Designing a nanobody against a CHAD domain-containing protein

A tyrosine, with a leucine and several acidic residues nearby, marks this largely helical site on the CHAD domain-containing protein of Dulcicalothrix desertica. Every structure and effect described here is predicted, and none rests on a binding measurement.

Target: MTSTTLLRSYLRGMTKLQIEQSLDSNYEVLHSLRKQAKRLRSQMELFTEFYGSNYAEHLTEVKNVQNILGEIYNSDVLEDWLIDVFGKDFTENLPTLTNLLVDKRHQLWQQWVLTRKHHTQSDKRNQMYLAILHQL

Starting nanobody: DVQLVESGGGLVQPGGSLRLSCAASGDTFSSKDNGWYRQAPGKQRELVATIRLLLPPAYADSVKGRFTISRDNAKNTVYLQMNSLRPEDTAVYYCNAIGPRRGGGRPDYWGQGTLVTVSS

Predicted starting complex, target first:
């Protein structure tokens, strides 16, 4: 997959995630986007030494997206495991754990919403597109 | 298998209220996330409200402040309290349930729908 294709796929995925119209597509689209961010990050890291601080700033932004989505995915997997082992009643039977999980997911979701807004603004998308594709 | 049964629809005047219920059958069903969708004649189905196990509820902008989603895990039932109803809320309302991830996807269940008509 070319660097142009990776960037377009990443930006398209970021746009699709503002739809909270399907519960399942939110989780699966987030996981797919996490993988896309990982691939884009890896491609960009091949060229960081050659392209200066503006390129490095966009690389850091892609790393942040990958990290936030990774934590969201890990939290989602843990929740699935808890439901499988303890049933959905774990929230009533394990209140201290539940409070920690609620706080963590709420924090991650707030971070994700702000991060996604930043990346989907049209001028920011164009700046990222130009900075990455003219260097790649 | 799992069946979702909506109830509580009907005819109501503008400004009125209705409470929809969505009961899940199946002793082994453990819902992770639930939602309410609606489809008006000639329109695409749209999300109205979601309730996720460890996150606060979320609402479509068109219903914020008027609708409230809630869940009673002991009864395996999800509710949609609809207040200050408007003619544009007229639609068939569907409930949705998504379970924990298995294999590569999540179990995804839909009810048959309940009609809400808001008219004088």
């Amino acid at each position: 997959m070319t660097s142009t294709t990776l960037l377009r796929s990443y930006l398209r995925g970021m746009t699709k995630l503002q739809i909270e119209q399907s519960l399942d597509s939110n989780y699966e689209v987030l996981h797919s986007l996490r993988k896309q961010a990982k691939r884009l990050r890896s491609q960009m890291e091949l060229f960081t030494e050659f392209y200066g601080s503006n390129y490095a700033e966009h690389l850091t932004e892609v790393k942040n997206v990958q990290n936030i989505l990774g934590e969201i995915y890990n939290s989602d997997v843990l929740e699935d495991w808890l439901i499988d082992v303890f049933g959905k009643d774990f929230t009533e039977n394990l209140p201290t754990l539940t409070n920690l999980l609620v706080d963590k997911r709420h924090q991650l979701w707030q971070q994700w919403v702000l991060t996604r807004k930043h990346h989907t603004q049209s001028d920011k998308r164009n700046q990222m597109y130009l900075a990455i594709l003219h260097q790649l | 298998d799992v069946q979702l049964v909506e109830s509580g629809g009907g005819l109501v005047q503008p400004g009125g209220s209705l409470r929809l219920s969505c009961a899940a059958s199946g002793d082994t069903f453990s819902s992770k996330d639930n939602g309410w969708y609606r489809q008006a004649p000639g329109k695409q189905r749209e999300l109205v409200a979601t309730i996720r196990l460890l996150l606060p509820p979320a609402y479509a902008d068109s219903v914020k402040g008027r609708f409230t989603i809630s869940r009673d895990n002991a009864k395996n039932t999800v509710y949609l309290q609809m207040n200050s109803l408007r003619p544009e809320d007229t639609a068939v309302y569907y409930c949705n349930a998504i379970g924990p991830r298995r294999g590569g996807g999540r179990p995804d269940y839909w009810g048959q729908g309940t009609l809400v008509t808001v008219s004088s």

Nanobody positions are numbered sequentially, not by an antibody scheme. Each trial makes substitutions in the working design, the best binder so far.

Trial 1. What does P to K at position 100, in CDR3, do to the interaction? Result: It is predicted to loosen, so P100 stays. Proline rests against target D80 and I83. Lysine gains a salt bridge to target D84 but leaves I83, suggesting that the charge does not repay the lost nonpolar contact and loop rigidity.

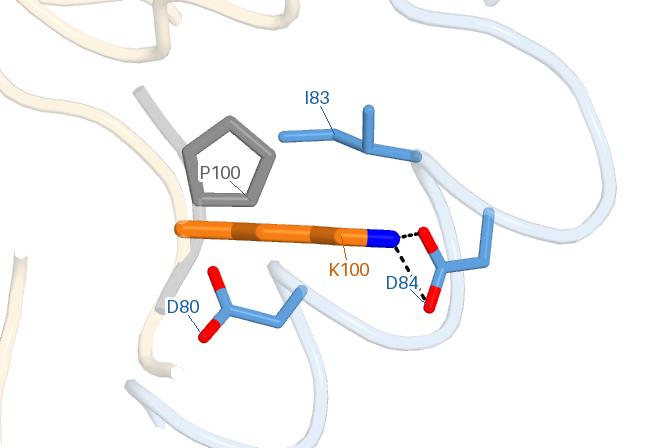
P to K at position 100 beside target D80, I83 and D84, with the old side chain gray, the new one orange and target residues blue. Here and below, any dashes link polar atoms that lie close in one sampled model; the text goes by what most predictions agree on, which may be fewer bonds.

Trial 2. What would you expect from I to L at position 98, in CDR3? Result: Much weaker predicted binding, so I98 stays. Isoleucine lies against target L23, whereas the leucine variant cannot be placed reliably on the target. Both are hydrophobic, so shape may matter here.

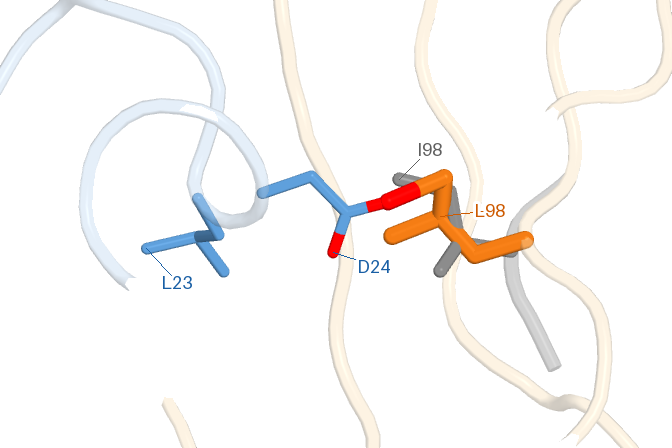
I to L at position 98, near target L23 and D24.

Trial 3. Suppose we introduce L to F at position 53, in CDR2: what happens to binding? Result: Predicted binding stays put, and L53 remains. The ring keeps leucine's contacts with target I83, F90 and T91 and adds E79 and K88. Meanwhile, binder L54 loses target R105 and other contacts shift, perhaps offsetting the gain.

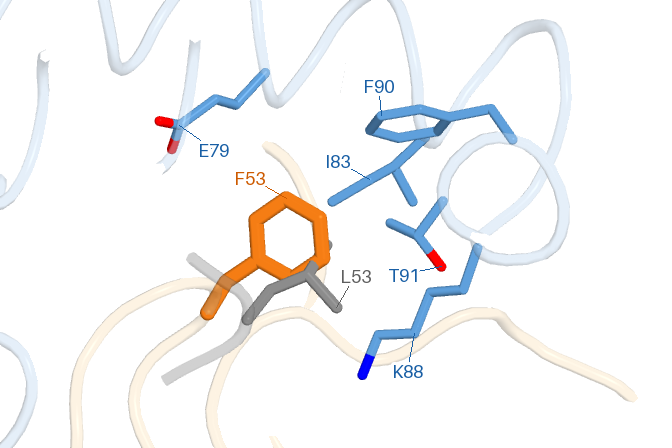
L to F at position 53, with target E79, I83, K88, F90 and T91.

Trial 4. After I to P at position 98, does the nanobody bind more or less avidly? Result: Less avidly, the prediction suggests, and I98 is kept. Proline loses target L23, the nanobody shifts, and binder P100 leaves target D80 and I83. Isoleucine may therefore help seat CDR3.

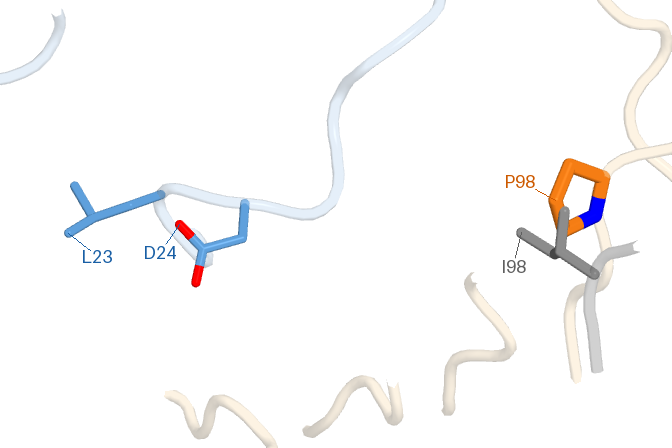
I to P at position 98, near target L23 and D24.

Trial 5. How does D to R at position 33, in CDR1, affect affinity? Result: Predicted affinity falls sharply, so D33 stays. Aspartate touches target L23 and hydrogen-bonds to target Y27. With arginine, no dependable binding arrangement emerges; its long, positive side chain probably cannot fill that role.

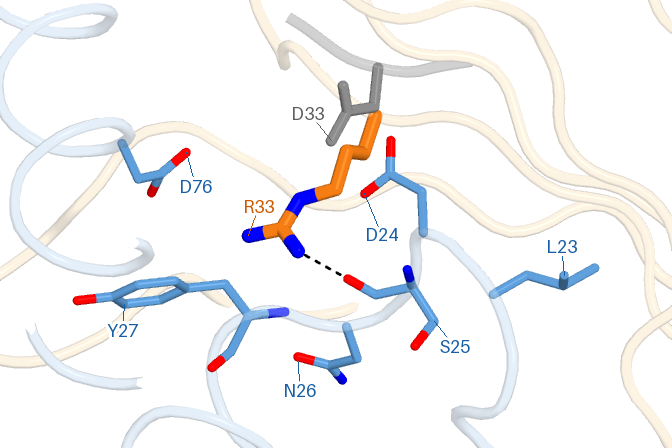
D to R at position 33, with nearby target residues including L23, Y27 and D76.

Trial 6. What does S to N at position 30, in CDR1, do to the interaction? Result: It is predicted to tighten, and N30 joins the working design. Serine only grazes target I83 and K88. Asparagine settles against target I83 and G87, so its extra reach plausibly fills a gap.

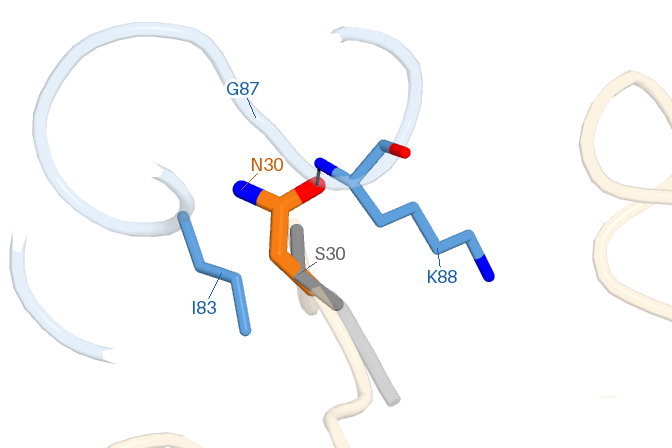
S to N at position 30, beside target I83, G87 and K88.

Trial 7. What would you expect from L to D at position 55, in CDR2, with R to Y at position 106, in CDR3? Result: Stronger predicted binding, and both are carried forward. Where leucine lay against target R105 and H106, aspartate forms a salt bridge with R105 and a hydrogen bond to target W109. Binder Y106 keeps arginine's contact with target Y27 but gives up salt bridges to D76 and D80. The new polar bonds may outweigh that loss, though this trial cannot divide the credit.

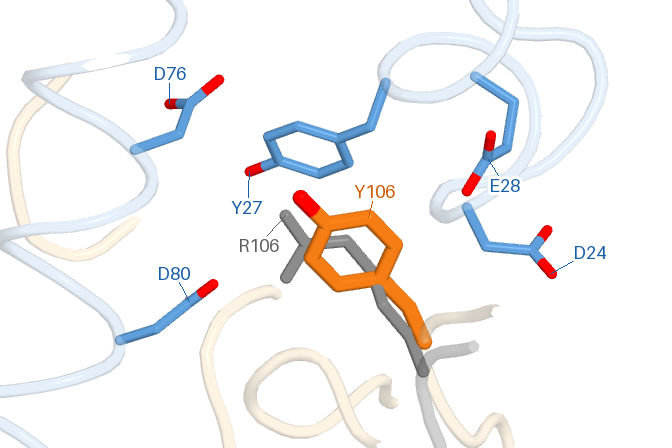
R to Y at position 106, with target D24, Y27, E28, D76 and D80.

Trial 8. Suppose we combine S to D at position 31, in CDR1, with L to F at position 53: what happens? Result: Predicted binding drops steeply, and neither is kept. Binder S31 brushes target K88, and L53 contacts target I83, K88 and T91; the variant has no trustworthy placement. Phenylalanine was tolerated earlier, casting suspicion on aspartate, although the working design has since changed.

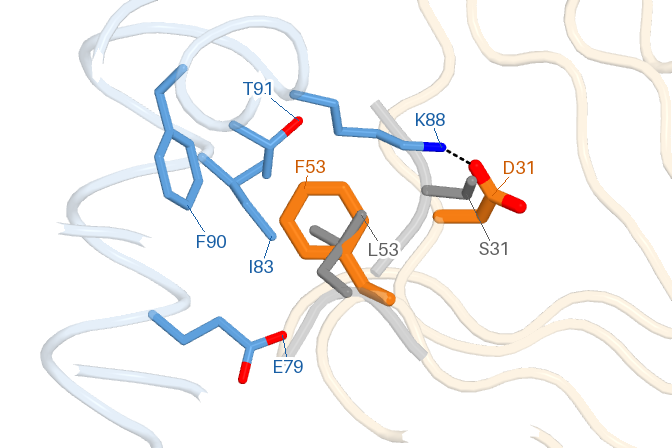
L to F at position 53 and S to D at position 31, with target E79, I83, K88, F90 and T91.

Trial 9. After D to G at position 55, is binding more or less avid? Result: Less avid in the model, so D55 stays. Glycine loses the bonds to target R105 and W109 and only skims V102. Binder R52 gains bonds to target Y27 and E79, apparently without compensating.

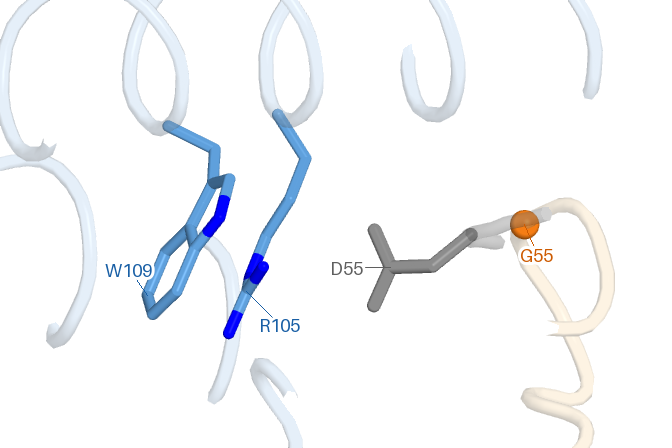
D to G at position 55, beside target R105 and W109.

Trial 10. How do G to S at position 35, in CDR1, and L to N at position 54, in CDR2, affect affinity? Result: Predicted affinity falls greatly, and both are dropped. Binder G35 has no lasting target contact, while L54 nestles among target E79, F90, L101, V102 and R105. The variant cannot be positioned with confidence. A polar amide in this largely hydrophobic pocket is a plausible cause, but serine could contribute.

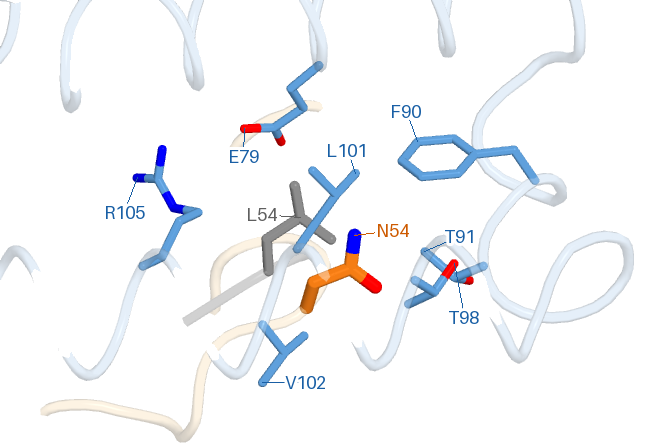
L to N at position 54, laid onto the earlier design's pose, with target residues including F90, L101, V102 and R105.

Trial 11. What do D to V at position 33 and D to L at position 55 do to the interaction? Result: It is predicted to loosen greatly, so both aspartates stay. Valine loses the hydrogen bond to target Y27 and just brushes D24. Leucine touches target R105 but cannot bond to it or W109. Both polar losses may contribute.

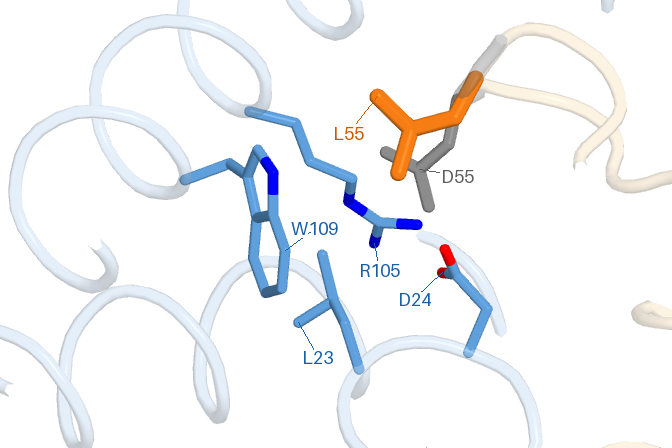
D to L at position 55, with target L23, D24, R105 and W109.

Trial 12. What would you expect from L to N at position 53 with A to F at position 58, both in CDR2? Result: Stronger predicted binding, and both enter the working design. Asparagine trades leucine's contacts with target I83, K88 and T91 for a hydrogen bond to E79 and contact with F90. Binder K32 and N73 gain hydrogen bonds to the target backbone. Neither residue at position 58 steadily touches the target, making N53 the more obvious explanation, but an indirect effect of F58 remains possible.

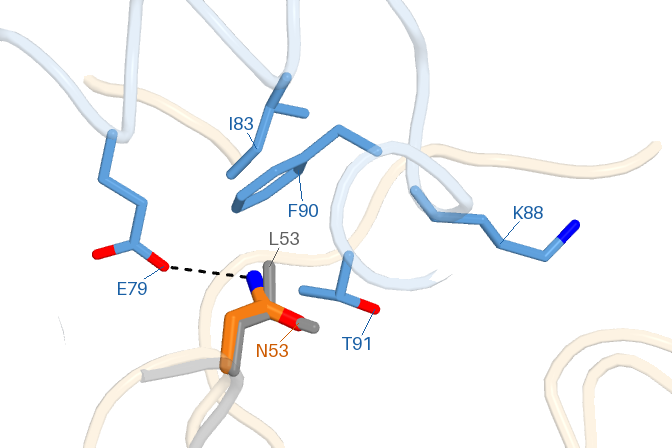
L to N at position 53, with target E79, I83, K88, F90 and T91.

Trial 13. Suppose we introduce T to S at position 50, in CDR2, and D to S at position 55: what happens? Result: Predicted binding decreases, and neither is kept. Without threonine's methyl group, position 50 loses target L23. Binder S55 only grazes target D24 and R105, giving up the bonds to R105 and W109. Either loss could matter.

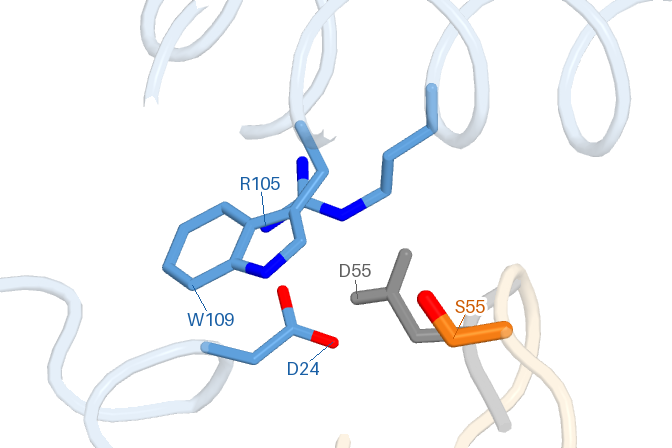
D to S at position 55, with target D24, R105 and W109.

Trial 14. After L to Y at position 54, is binding more or less avid? Result: Far less avid, by prediction, so L54 stays. Tyrosine touches the same target residues, E79, F90, L101, V102 and R105, while binder D55 loses its hydrogen bond to target W109. These contacts hardly explain so large a drop; the ring may be too bulky.

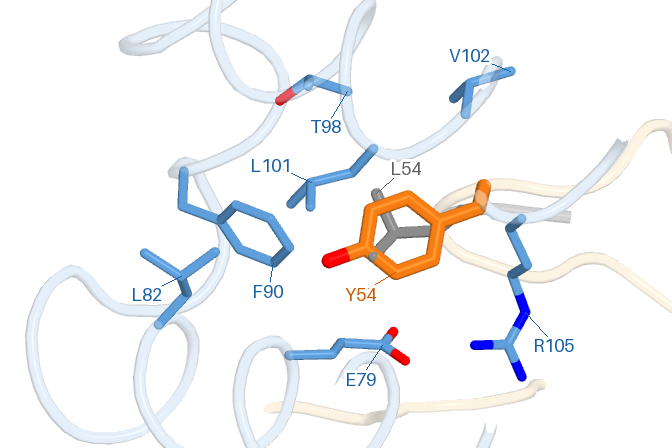
L to Y at position 54, among target residues including E79, F90, L101, V102 and R105.

Trial 15. How does D to M at position 55 affect affinity? Result: Predicted affinity decreases, and D55 remains. Methionine reaches target R105 and W109 but replaces the salt bridge and hydrogen bond with simple packing. As with glycine, this suggests that the carboxylate matters.

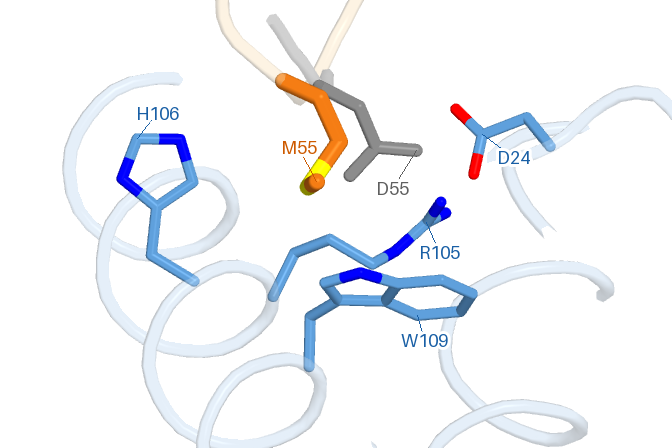
D to M at position 55, with target D24, R105, H106 and W109.

Trial 16. What do N to D at position 53 and N to Y at position 96, in CDR3, do to the interaction? Result: It is predicted to loosen, so both asparagines stay. Binder D53 touches target T91 but puts a negative charge beside E79, where asparagine made a hydrogen bond. Binder Y96 loses asparagine's contact with target L23. Repulsion and lost packing may both contribute.

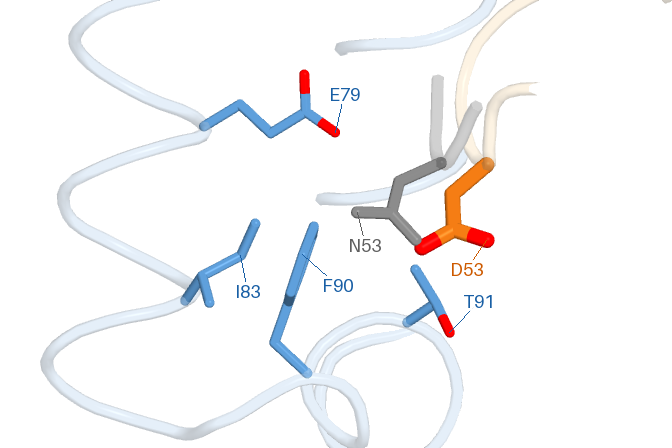
N to D at position 53, with target E79, I83, F90 and T91.

The best design overall comes from trial 12 and carries N30, N53, D55, F58 and Y106. Its interface is modelled with confidence, and it is predicted to bind far better than the starting nanobody.

Final nanobody: DVQLVESGGGLVQPGGSLRLSCAASGDTFNSKDNGWYRQAPGKQRELVATIRNLDPPFYADSVKGRFTISRDNAKNTVYLQMNSLRPEDTAVYYCNAIGPRRGGGYPDYWGQGTLVTVSS

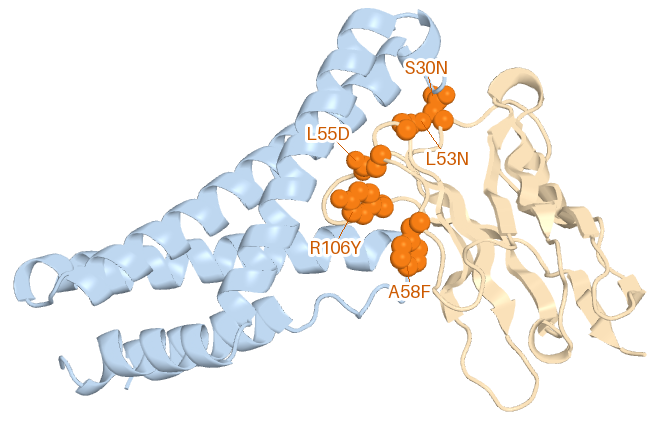
The final complex, with the target pale blue, the binder pale orange and side chains that differ from the start as orange spheres.

What does this target want from a binder? The predictions favor leucine at position 54 for the pocket around target F90, L101 and V102, and aspartate at 55 for target R105 and W109. Around target L23 and Y27, they favor aspartate at 33 and isoleucine at 98, accompanied by T50, N96 and Y106. Near target I83, they favor asparagine at 30 and proline at 100. A neutral amide at 53 appears to suit target E79, though it was only tested with F58. Binder K32, R101 and R102 form salt bridges to the target's acidic residues but were never varied.

The predictions argue against arginine at 33, tyrosine at 54, uncharged residues at 55, leucine or proline at 98 and lysine at 100. Less certainly, they discourage aspartate at 31 or 53, valine at 33 and asparagine at 54, each tried only alongside another substitution.